Nanobody swaps against a sel1 repeat family protein from Morganella

Target, sel1 repeat family protein (possibly one domain of it): MQNIELLNIKAIQGETNAQFLLGTLYLTGRYGVKKDIEKGKYYLRIAAGKGDSDAKRFLALQYYNEKDYIEFLTLFYEYCRDIIEQSAE

Starting nanobody, numbered straight along the chain: EVQLVESGGGLVQPGGSLRLSCAASGFTFRFYMMAWFRQAPGKEREFVAESIRPDAILYGASVVGRFTMSRDDSKNTVYLQMNSLRAEDTAVYYCAALPEGTPDDDPYYWGQGTLVTVSS

Computed backbone of the complex, before any changes:
């Protein structure tokens, strides 16, 4: 059994890792979490807006699965740019 | 061909420690959620830990505080550090991989497992 309540508290408090993790759990509905795509997107958008590159990737994959290719390409481009910038350091 | 190869299992006394490793190949490791599961004889497979990335890790309630999962994307390897081992931790431990963004509860790929026995 997972402690989803602690994760919810941390996400509400604005911890980016918690927002990313909670978003992925809602997108997949694993480990006893009820799947909720819109709630997953909500938290992932917050994390992505703070510069979390993996949140951009998860959102992009979700938009691709929904056949929303413009949003997919926008986020995937941002993700790839992040990765290029990180590897140049 | 995808391969997940666990190692590090063995016999250990209660209160002891073991470190498991899982070497992965045949897929783009960075884009997979990696997990550890275990199965004791006569019981259902139990979630142990999942790592989406090095700083995003979930633990099962029965192991939180005692087990530490880590992930090294540069080496395509995940680890499970098991401390304060108990008899009820005796099981075959499996490494597993799911692609990111998949809605399924079940991993796509499983290792063959490594046996951990905790006995005095």
């Amino acid at each position: 059994m997972q402690n989803i309540e602690l994760l919810n508290i941390k996400a509400i408090q604005g911890e980016t890792n918690a927002q990313f993790l909670l978003g992925t759990l809602y997108l997949t509905g694993r480990y006893g979490v009820k799947k909720d795509i819109e709630k997953g997107k909500y938290y992932l958008r917050i994390a992505a807006g703070k510069g979390d590159s993996d949140a951009k990737r998860f959102l992009a994959l979700q938009y691709y699965n929904e056949k929303d290719y413009i949003e997919f390409l926008t986020l995937f481009y941002e993700y790839c740019r992040d990765i290029i910038e990180q590897s140049a350091e | 061909e995808v391969q997940l190869v666990e190692s590090g299992g063995g016999l250990v006394q209660p209160g002891g420690s073991l470190r498991l490793s899982c070497a992965a190949s045949g897929f783009t490791f960075r884009f997979y959620m990696m997990a550890w599961f275990r199965q004791a004889p006569g019981k259902e497979r139990e979630f142990v830990a999942e790592s989406i990335r090095p700083d995003a890790i979930l633990y099962g309630a029965s192991v939180v505080g005692r087990f530490t999962m880590s992930r090294d994307d540069s080496k395509n390897t995940v680890y499970l550090q098991m401390n304060s081992l108990r008899a009820e931790d005796t099981a075959v431990y499996y490494c597993a991989a799911l692609p990111e963004g998949t809605p399924d509860d079940d991993p796509y790929y499983w290792g063959q497992g490594t046996l951990v026995t905790v006995s005095s």

Everything said here about structure and binding is a plausible estimate from a structure prediction model; nothing has been measured.

Trial 1 swaps M33F in CDR1 and I52L in CDR2. Computed M33F and I52L vs. the running best, here the starting design: flat for binding. The binder's M33 packs on the target's R30, and F33 keeps that contact while adding F58. I52 sits against the target's F20, T24 and F58; L52 holds F20 and T24 but trades F58 for L21. Both swaps exchange one greasy side chain for another, which probably explains the small effect. The starting design remains the running best.

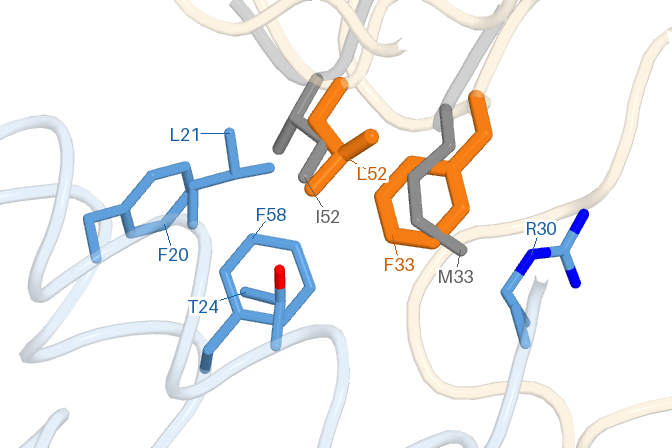
Close-up of M33F and I52L near the target's F20, L21, T24, R30 and F58, with the old side chains gray, the new ones orange and the target's residues blue. Each close-up shows one of several predicted models, with close polar atoms joined by dashes; the text follows the consensus of the predictions, so the two can differ.

Trial 2 swaps E50R, R53S and L58N, all in CDR2. In simulations of the complex with the target, this variant is predicted to bind less favorably than the running best. Before the change, E50 forms a salt bridge with the target's R30 and an H-bond to Y31, R53 forms salt bridges with the target's D52 and D54, and L58 packs on L21, L25 and Y31. The model settles on no reliable placement for the variant, so its new contacts can't be read. A likely problem is charge: R50 would bring a positive group to the target's positive R30. The starting design still stands.

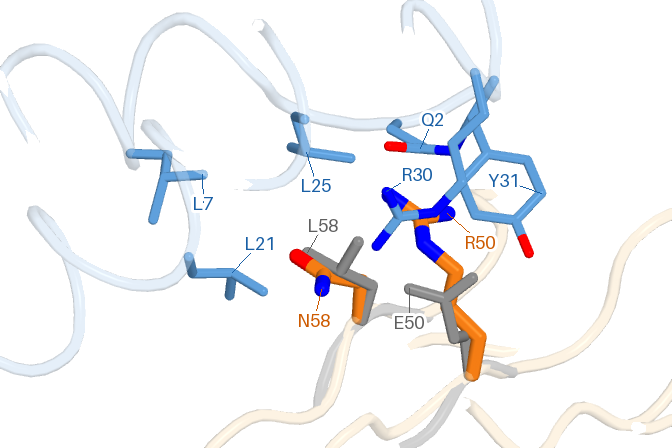
Close-up of E50R and L58N, laid onto the earlier design's pose, near the target's Q2, L7, L21, L25, R30 and Y31.

Trial 3 swaps L58V alone, in CDR2. Predicted binding verdict, L58V in the binder: improved. L58 packs on the target's L21, L25 and Y31. The shorter V58 stays beside the same residues, and near Q2, but touches them only lightly. The contacts therefore don't explain the gain; perhaps the smaller side chain simply fits with less strain. As a single swap, it earns the credit itself, and V58 goes into the running best.

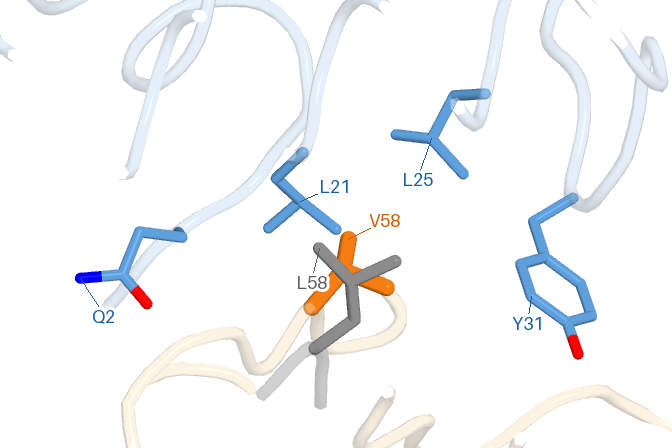
Close-up of L58V near the target's Q2, L21, L25 and Y31.

Trial 4 swaps I57G and V58L, neighbors in CDR2. Regarding the target, the variant is predicted to be a worse binder than the running best. I57 grazes the target's Q2 and L21, and V58 grazes those two plus L25 and Y31. No trustworthy pose emerges for the variant. Glycine removes a side chain and frees the backbone, which may loosen this stretch, but the return to L58 could equally contribute. V58 and I57 both stay.

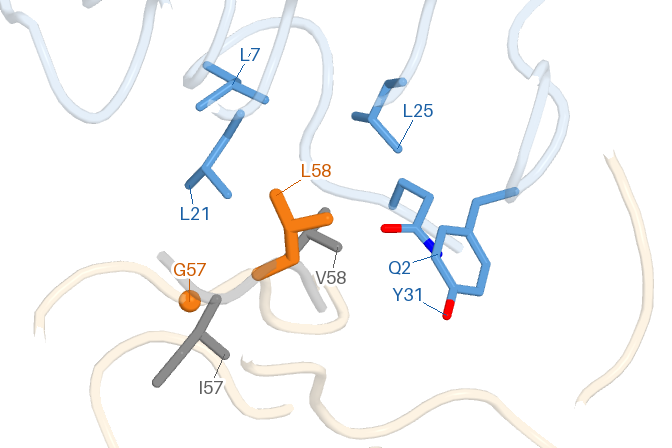
Close-up of I57G and V58L near the target's Q2, L7, L21, L25 and Y31.

Trial 5 swaps R53T and Y59R in CDR2 and E100D in CDR3. Computed R53T, Y59R and E100D vs. the running best: strongly negative for binding. R53 bridges to the target's D52 and D54, H-bonds to N17 and packs on F20. Y59 brushes M1, Q2 and N3, while E100 forms a salt bridge with the target's R57 and packs on F58. The variant's pose is too uncertain to show what replaces these contacts. Uncharged T53 can't pair with the target's acids, a plausible part of the loss. The running best is unchanged.

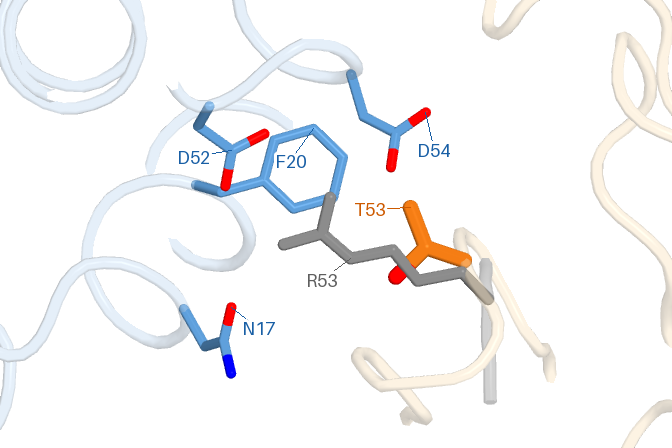
Close-up of R53T near the target's N17, F20, D52 and D54.

Trial 6 swaps R53P in CDR2 with L98D and D105S in CDR3. In simulations of the complex with the target, this variant is predicted to bind far less favorably than the running best. R53 again starts with its salt bridges to the target's D52 and D54; L98 only skims Y31, and D105 has no lasting contact. The model can't place the variant dependably. Proline, like threonine, offers no positive charge to the acids, which probably hurts, though L98D and D105S come along with it. The trio is dropped.

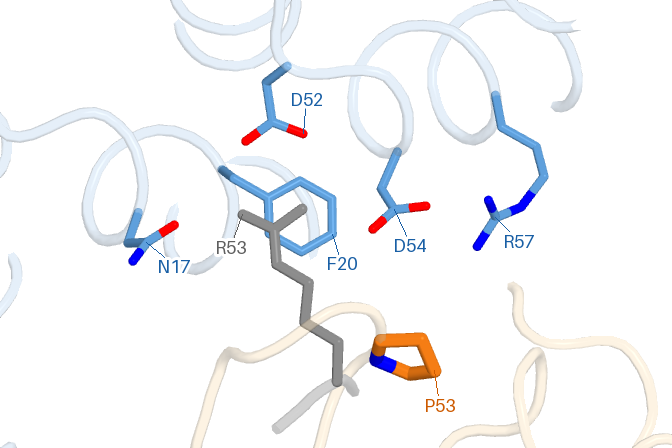
Close-up of R53P, laid onto the earlier design's pose, near the target's N17, F20, D52, D54 and R57.

Trial 7 swaps D55N and V58F in CDR2. Predicted binding verdict, D55N and V58F in the binder: worsened. D55 H-bonds to the target's N17, whereas N55 merely grazes it. F58 gains real packing on M1, I4 and Y31, where V58 has only light touches, and E50 stops packing on the target's R30. More packing at position 58 thus doesn't rescue the pair; the weakened link to N17 may be part of the reason. D55 and V58 remain in the running best.

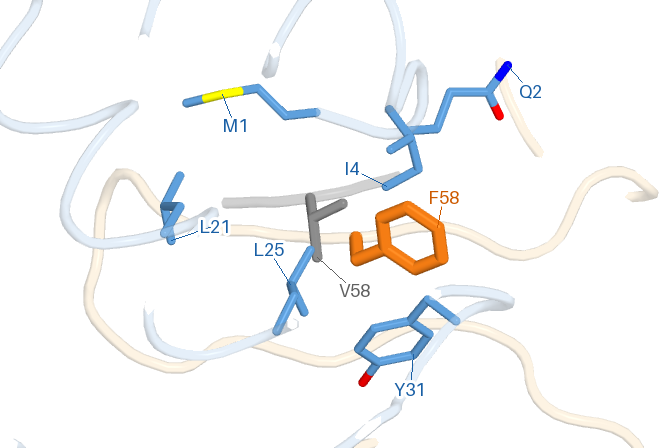
Close-up of V58F near the target's M1, Q2, I4, L21, L25 and Y31.

Trial 8 swaps E50K and R53K in CDR2 and P103G in CDR3. Regarding the target, the variant is predicted to be a far worse binder than the running best. E50 has its salt bridge with the target's R30 and its H-bond to Y31; R53 has its bridges to D52 and D54; P103 lightly touches T28 and K35. The variant has no dependable pose. K53 keeps a positive charge, but K50 would face the target's R30 with like charge, a probable source of trouble. The running best holds.

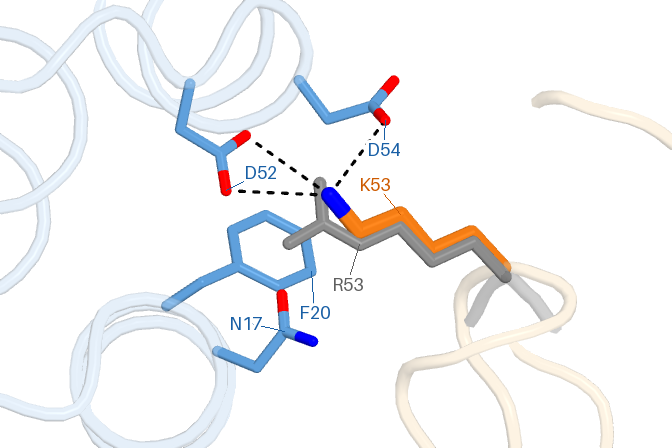
Close-up of R53K near the target's N17, F20, D52 and D54.

Trial 9 swaps I52V in CDR2 with L98F and E100Q in CDR3. Computed I52V, L98F and E100Q vs. the running best: strongly positive for binding. V52 keeps its packing on the target's F20 and F58 but gives up L21 and T24. F98 now packs on R30, where L98 only brushed Y31. Q100 replaces a salt bridge to R57 with an H-bond and still packs on F58. The new aromatic contact with the target's R30 may help, but the trial can't divide the credit. All three swaps join the running best.

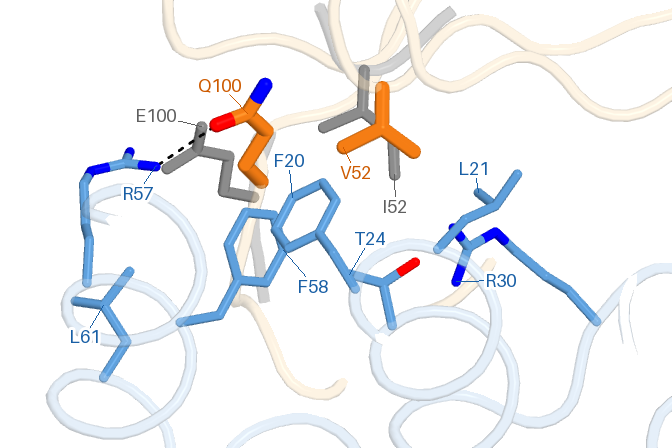
Close-up of I52V and E100Q near the target's F20, L21, T24, R30, R57, F58 and L61.

Trial 10 swaps M33D in CDR1 with D105E and Y108P in CDR3. In simulations of the complex with the target, this variant is predicted to bind as favorably as the running best. D33 forms a salt bridge with the target's R30, where M33 only packed. In exchange, E50 stops packing on R30, and D55 H-bonds to N17 through its backbone instead of its side chain. E105 loses D105's faint touch on T28 and G29, and position 108 has no lasting contact either way. The new charge pair may be offset by these small losses. None of the swaps is kept.

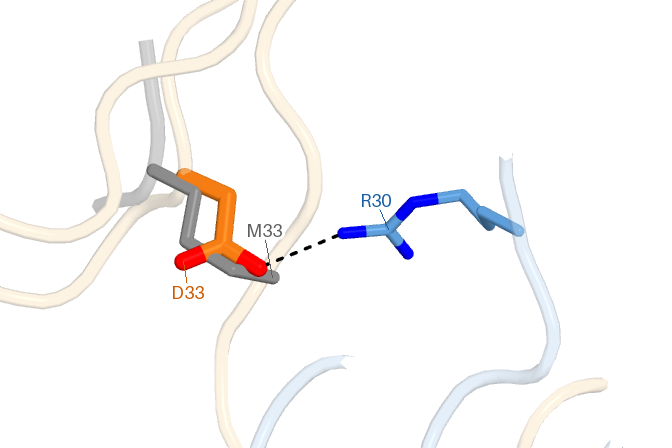
Close-up of M33D near the target's R30.

Trial 11 swaps M33D and M34I in CDR1 and D105E in CDR3. Predicted binding verdict, M33D, M34I and D105E in the binder: improved. D33 again bridges to the target's R30. Position 34 touches nothing on the target before or after, while E105 lightly reaches T28, G29, R30 and K35. V52 gains L21, and V58 moves its packing from Y31 to L25. Added negative charge near the target's R30 and K35 is a reasonable explanation, though M34I could also matter indirectly. All three swaps enter the running best.

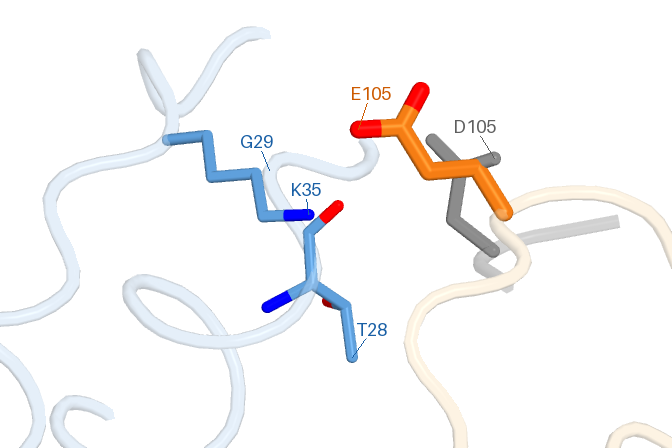
Close-up of D105E near the target's T28, G29 and K35.

Trial 12 swaps A56T alone, in CDR2. Regarding the target, the variant is predicted to be a far worse binder than the running best. A56 packs on the target's F20 and L21, and T56 does too. Around it, though, V52 loses L21 and V58 loses L25. The likeliest reading is that the larger, more polar threonine disturbs a snug greasy patch. With no other swap involved, the loss belongs to A56T, and A56 stays.

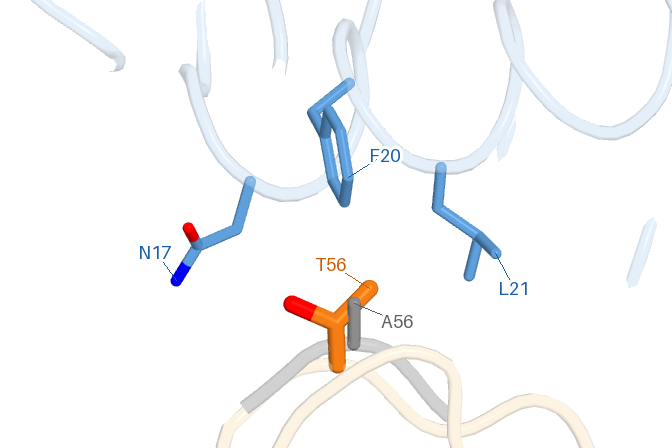
Close-up of A56T near the target's N17, F20 and L21.

Trial 13 swaps V52I and Y59R in CDR2 and G101A in CDR3. Computed V52I, Y59R and G101A vs. the running best: strongly negative for binding. I52 packs on the target's F20 and T24 but loses V52's contacts with L21 and F58. Y59 packs on M1 and pairs backbone to backbone with Q2; R59 has no lasting contact. A101 gains packing on F58 and L61 but loses G101's backbone H-bond to N65. The loss of Y59's whole contact set is a plausible cause, but not an isolated one. The running best keeps V52, Y59 and G101.

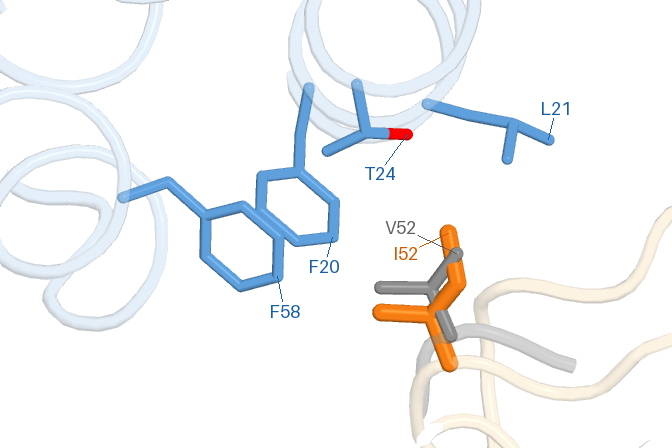
Close-up of V52I near the target's F20, L21, T24 and F58.

Trial 14 swaps R53N and I57V in CDR2. In simulations of the complex with the target, this variant is predicted to bind far less favorably than the running best. R53 bridges to the target's D52 and D54, H-bonds to N17 and packs on F20; N53 retains only an H-bond to D54. V57 grazes L21 just as I57 does. D55 also loses its H-bond to N17, and V58 its packing on L25. Since position 57 hardly changes, the missing positive charge at 53 is the likelier culprit. R53 and I57 stay.

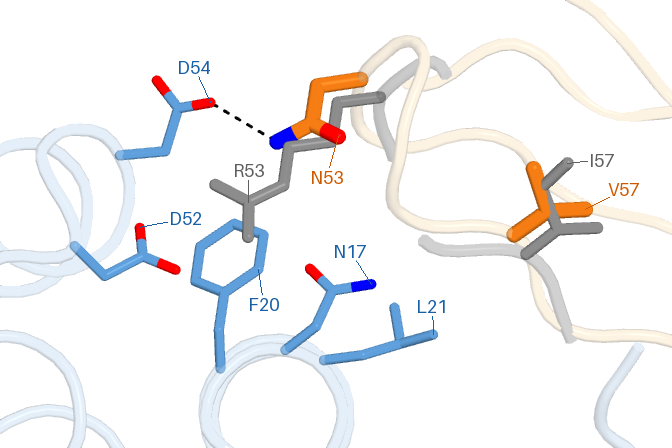
Close-up of R53N and I57V near the target's N17, F20, L21, D52 and D54.

Trial 15 swaps D55L and A56M in CDR2 and G101W in CDR3. Predicted binding verdict, D55L, A56M and G101W in the binder: much worsened. D55 H-bonds to the target's N17, A56 nestles against F20 and L21, and G101 has a backbone H-bond to N65. The variant lacks a reliable pose, so the fate of each contact is unclear. All three replacements are bulky and greasy, and crowding is a fair guess, especially at position 56. The running best is untouched.

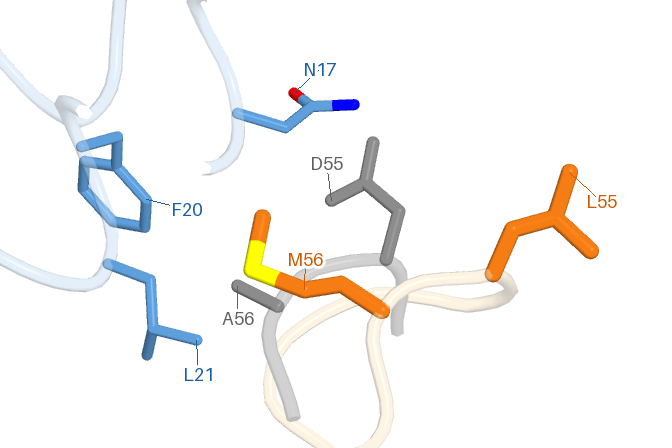
Close-up of D55L and A56M near the target's N17, F20 and L21.

Trial 16 swaps I34M in CDR1 and V52W in CDR2. Regarding the target, the variant is predicted to be a far worse binder than the running best. I34 has no lasting target contact, while V52 packs on F20, L21 and F58. The variant's placement can't be trusted. Tryptophan is much larger than valine and may not fit where V52 sits, although I34M is not ruled out as a contributor. I34 and V52 remain.

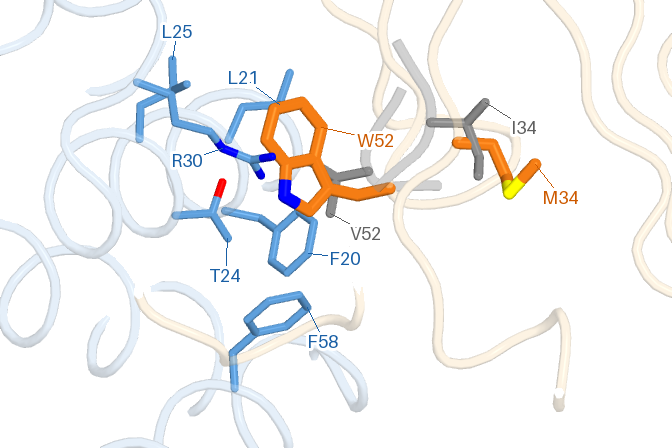
Close-up of I34M and V52W near the target's F20, L21, T24, L25, R30 and F58.

Trial 17 swaps D55K and Y59T in CDR2. Computed D55K and Y59T vs. the running best: negative for binding. K55 keeps an H-bond to the target's N17 only through its backbone, losing the one made by D55's side chain. T59 barely meets N3, giving up Y59's packing on M1 and backbone pairing with Q2. V58 gains L21, but F37 in the framework loses Y31. Threonine is probably too small to cover what tyrosine covers. D55 and Y59 stay.

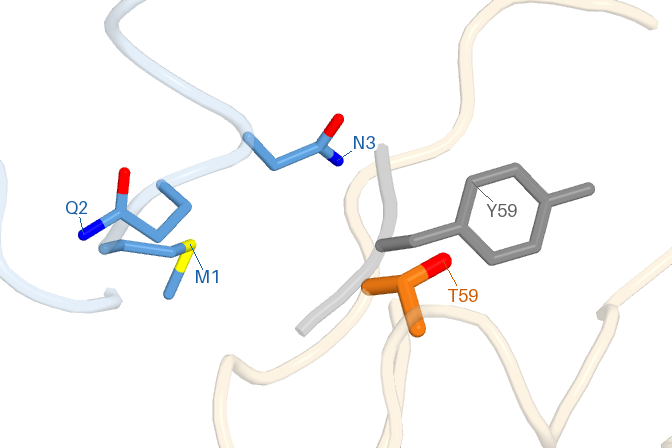
Close-up of Y59T near the target's M1, Q2 and N3.

Trial 18 swaps R30K and F31H in CDR1 and V58G in CDR2. In simulations of the complex with the target, this variant is predicted to bind as favorably as the running best. The binder's R30 loses its salt bridge with D54, F31 its packing on R57, and V58 its packing on L25; G58 only skims Q2 and L21. The whole pose shifts. D33 and E50 give up their salt bridges with the target's R30, while D33 H-bonds to Y31 and packs on it, joined by A35. These new Y31 contacts may compensate for the losses. The running best carries on unchanged.

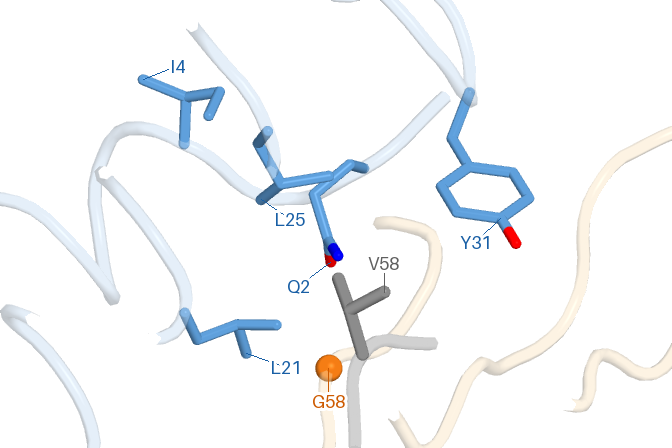
Close-up of V58G near the target's Q2, I4, L21, L25 and Y31.

Trial 19 swaps P99R and G101E in CDR3. Predicted binding verdict, P99R and G101E in the binder: improved. P99 has no lasting contact, and R99 only grazes the target's R30, a residue of like charge. E101 lightly touches L61 and N65, replacing G101's backbone H-bond to N65. Elsewhere, D55 and I57 gain backbone H-bonds to N17 and Q2, and V58 shifts its packing from L25 to N3. The direct contacts of the new side chains don't account for the gain. Both swaps are carried forward.

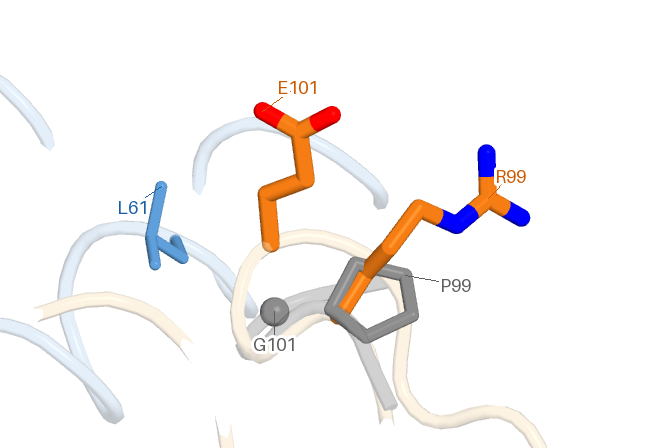
Close-up of P99R and G101E near the target's L61.

That last variant is the overall best, predicted to bind far better than the starting design: EVQLVESGGGLVQPGGSLRLSCAASGFTFRFYDIAWFRQAPGKEREFVAESVRPDAIVYGASVVGRFTMSRDDSKNTVYLQMNSLRAEDTAVYYCAAFRQETPDEDPYYWGQGTLVTVSS

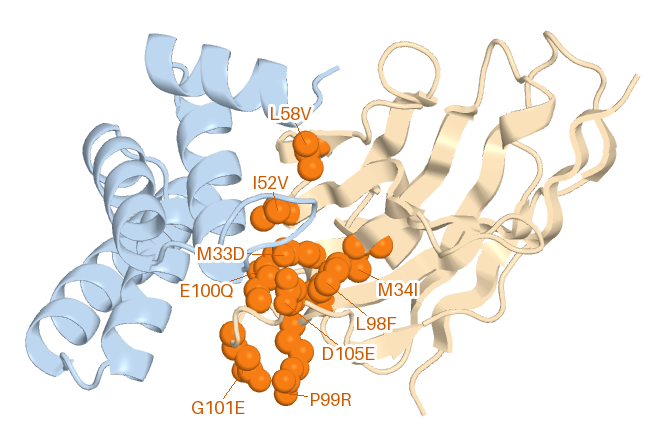
The whole final complex, with the target pale blue, the binder pale orange and the side chains that differ from the start shown as orange spheres.

What this target wants, as far as the predictions go, is a binder that matches its charges and keeps its greasy contacts compact. The target's D52 and D54 favor arginine at position 53. Serine, threonine, proline, lysine and asparagine there all appear in losing trials, always with companions, so the case is consistent rather than proven. The target's R30 favors acids: E50 is worth keeping, since arginine and lysine there both accompany losses, and D33 adds a second salt bridge, though its trials come out once level and once better. F98 also packs on R30, and Q100 serves R57 and F58 without needing a charge.

Against the target's F20 and L21, small side chains are favored. A56 is the firmest lesson, because threonine alone is costly there. V52 looks better than isoleucine or tryptophan, with the doubt that each was tried in company. At position 58, valine beats leucine in a clean comparison; phenylalanine does poorly alongside D55N, while glycine passes in a shifted pose, so filling this spot harder is no clear advantage. D55, facing N17, and Y59, covering M1 and Q2, are best left alone, since every trial that changes either one loses. At position 101, glutamate arrives with a gain and alanine and tryptophan with losses, but none is tested by itself. The predictions advise against positive charge at position 50, loss of positive charge at 53, and extra bulk at 56.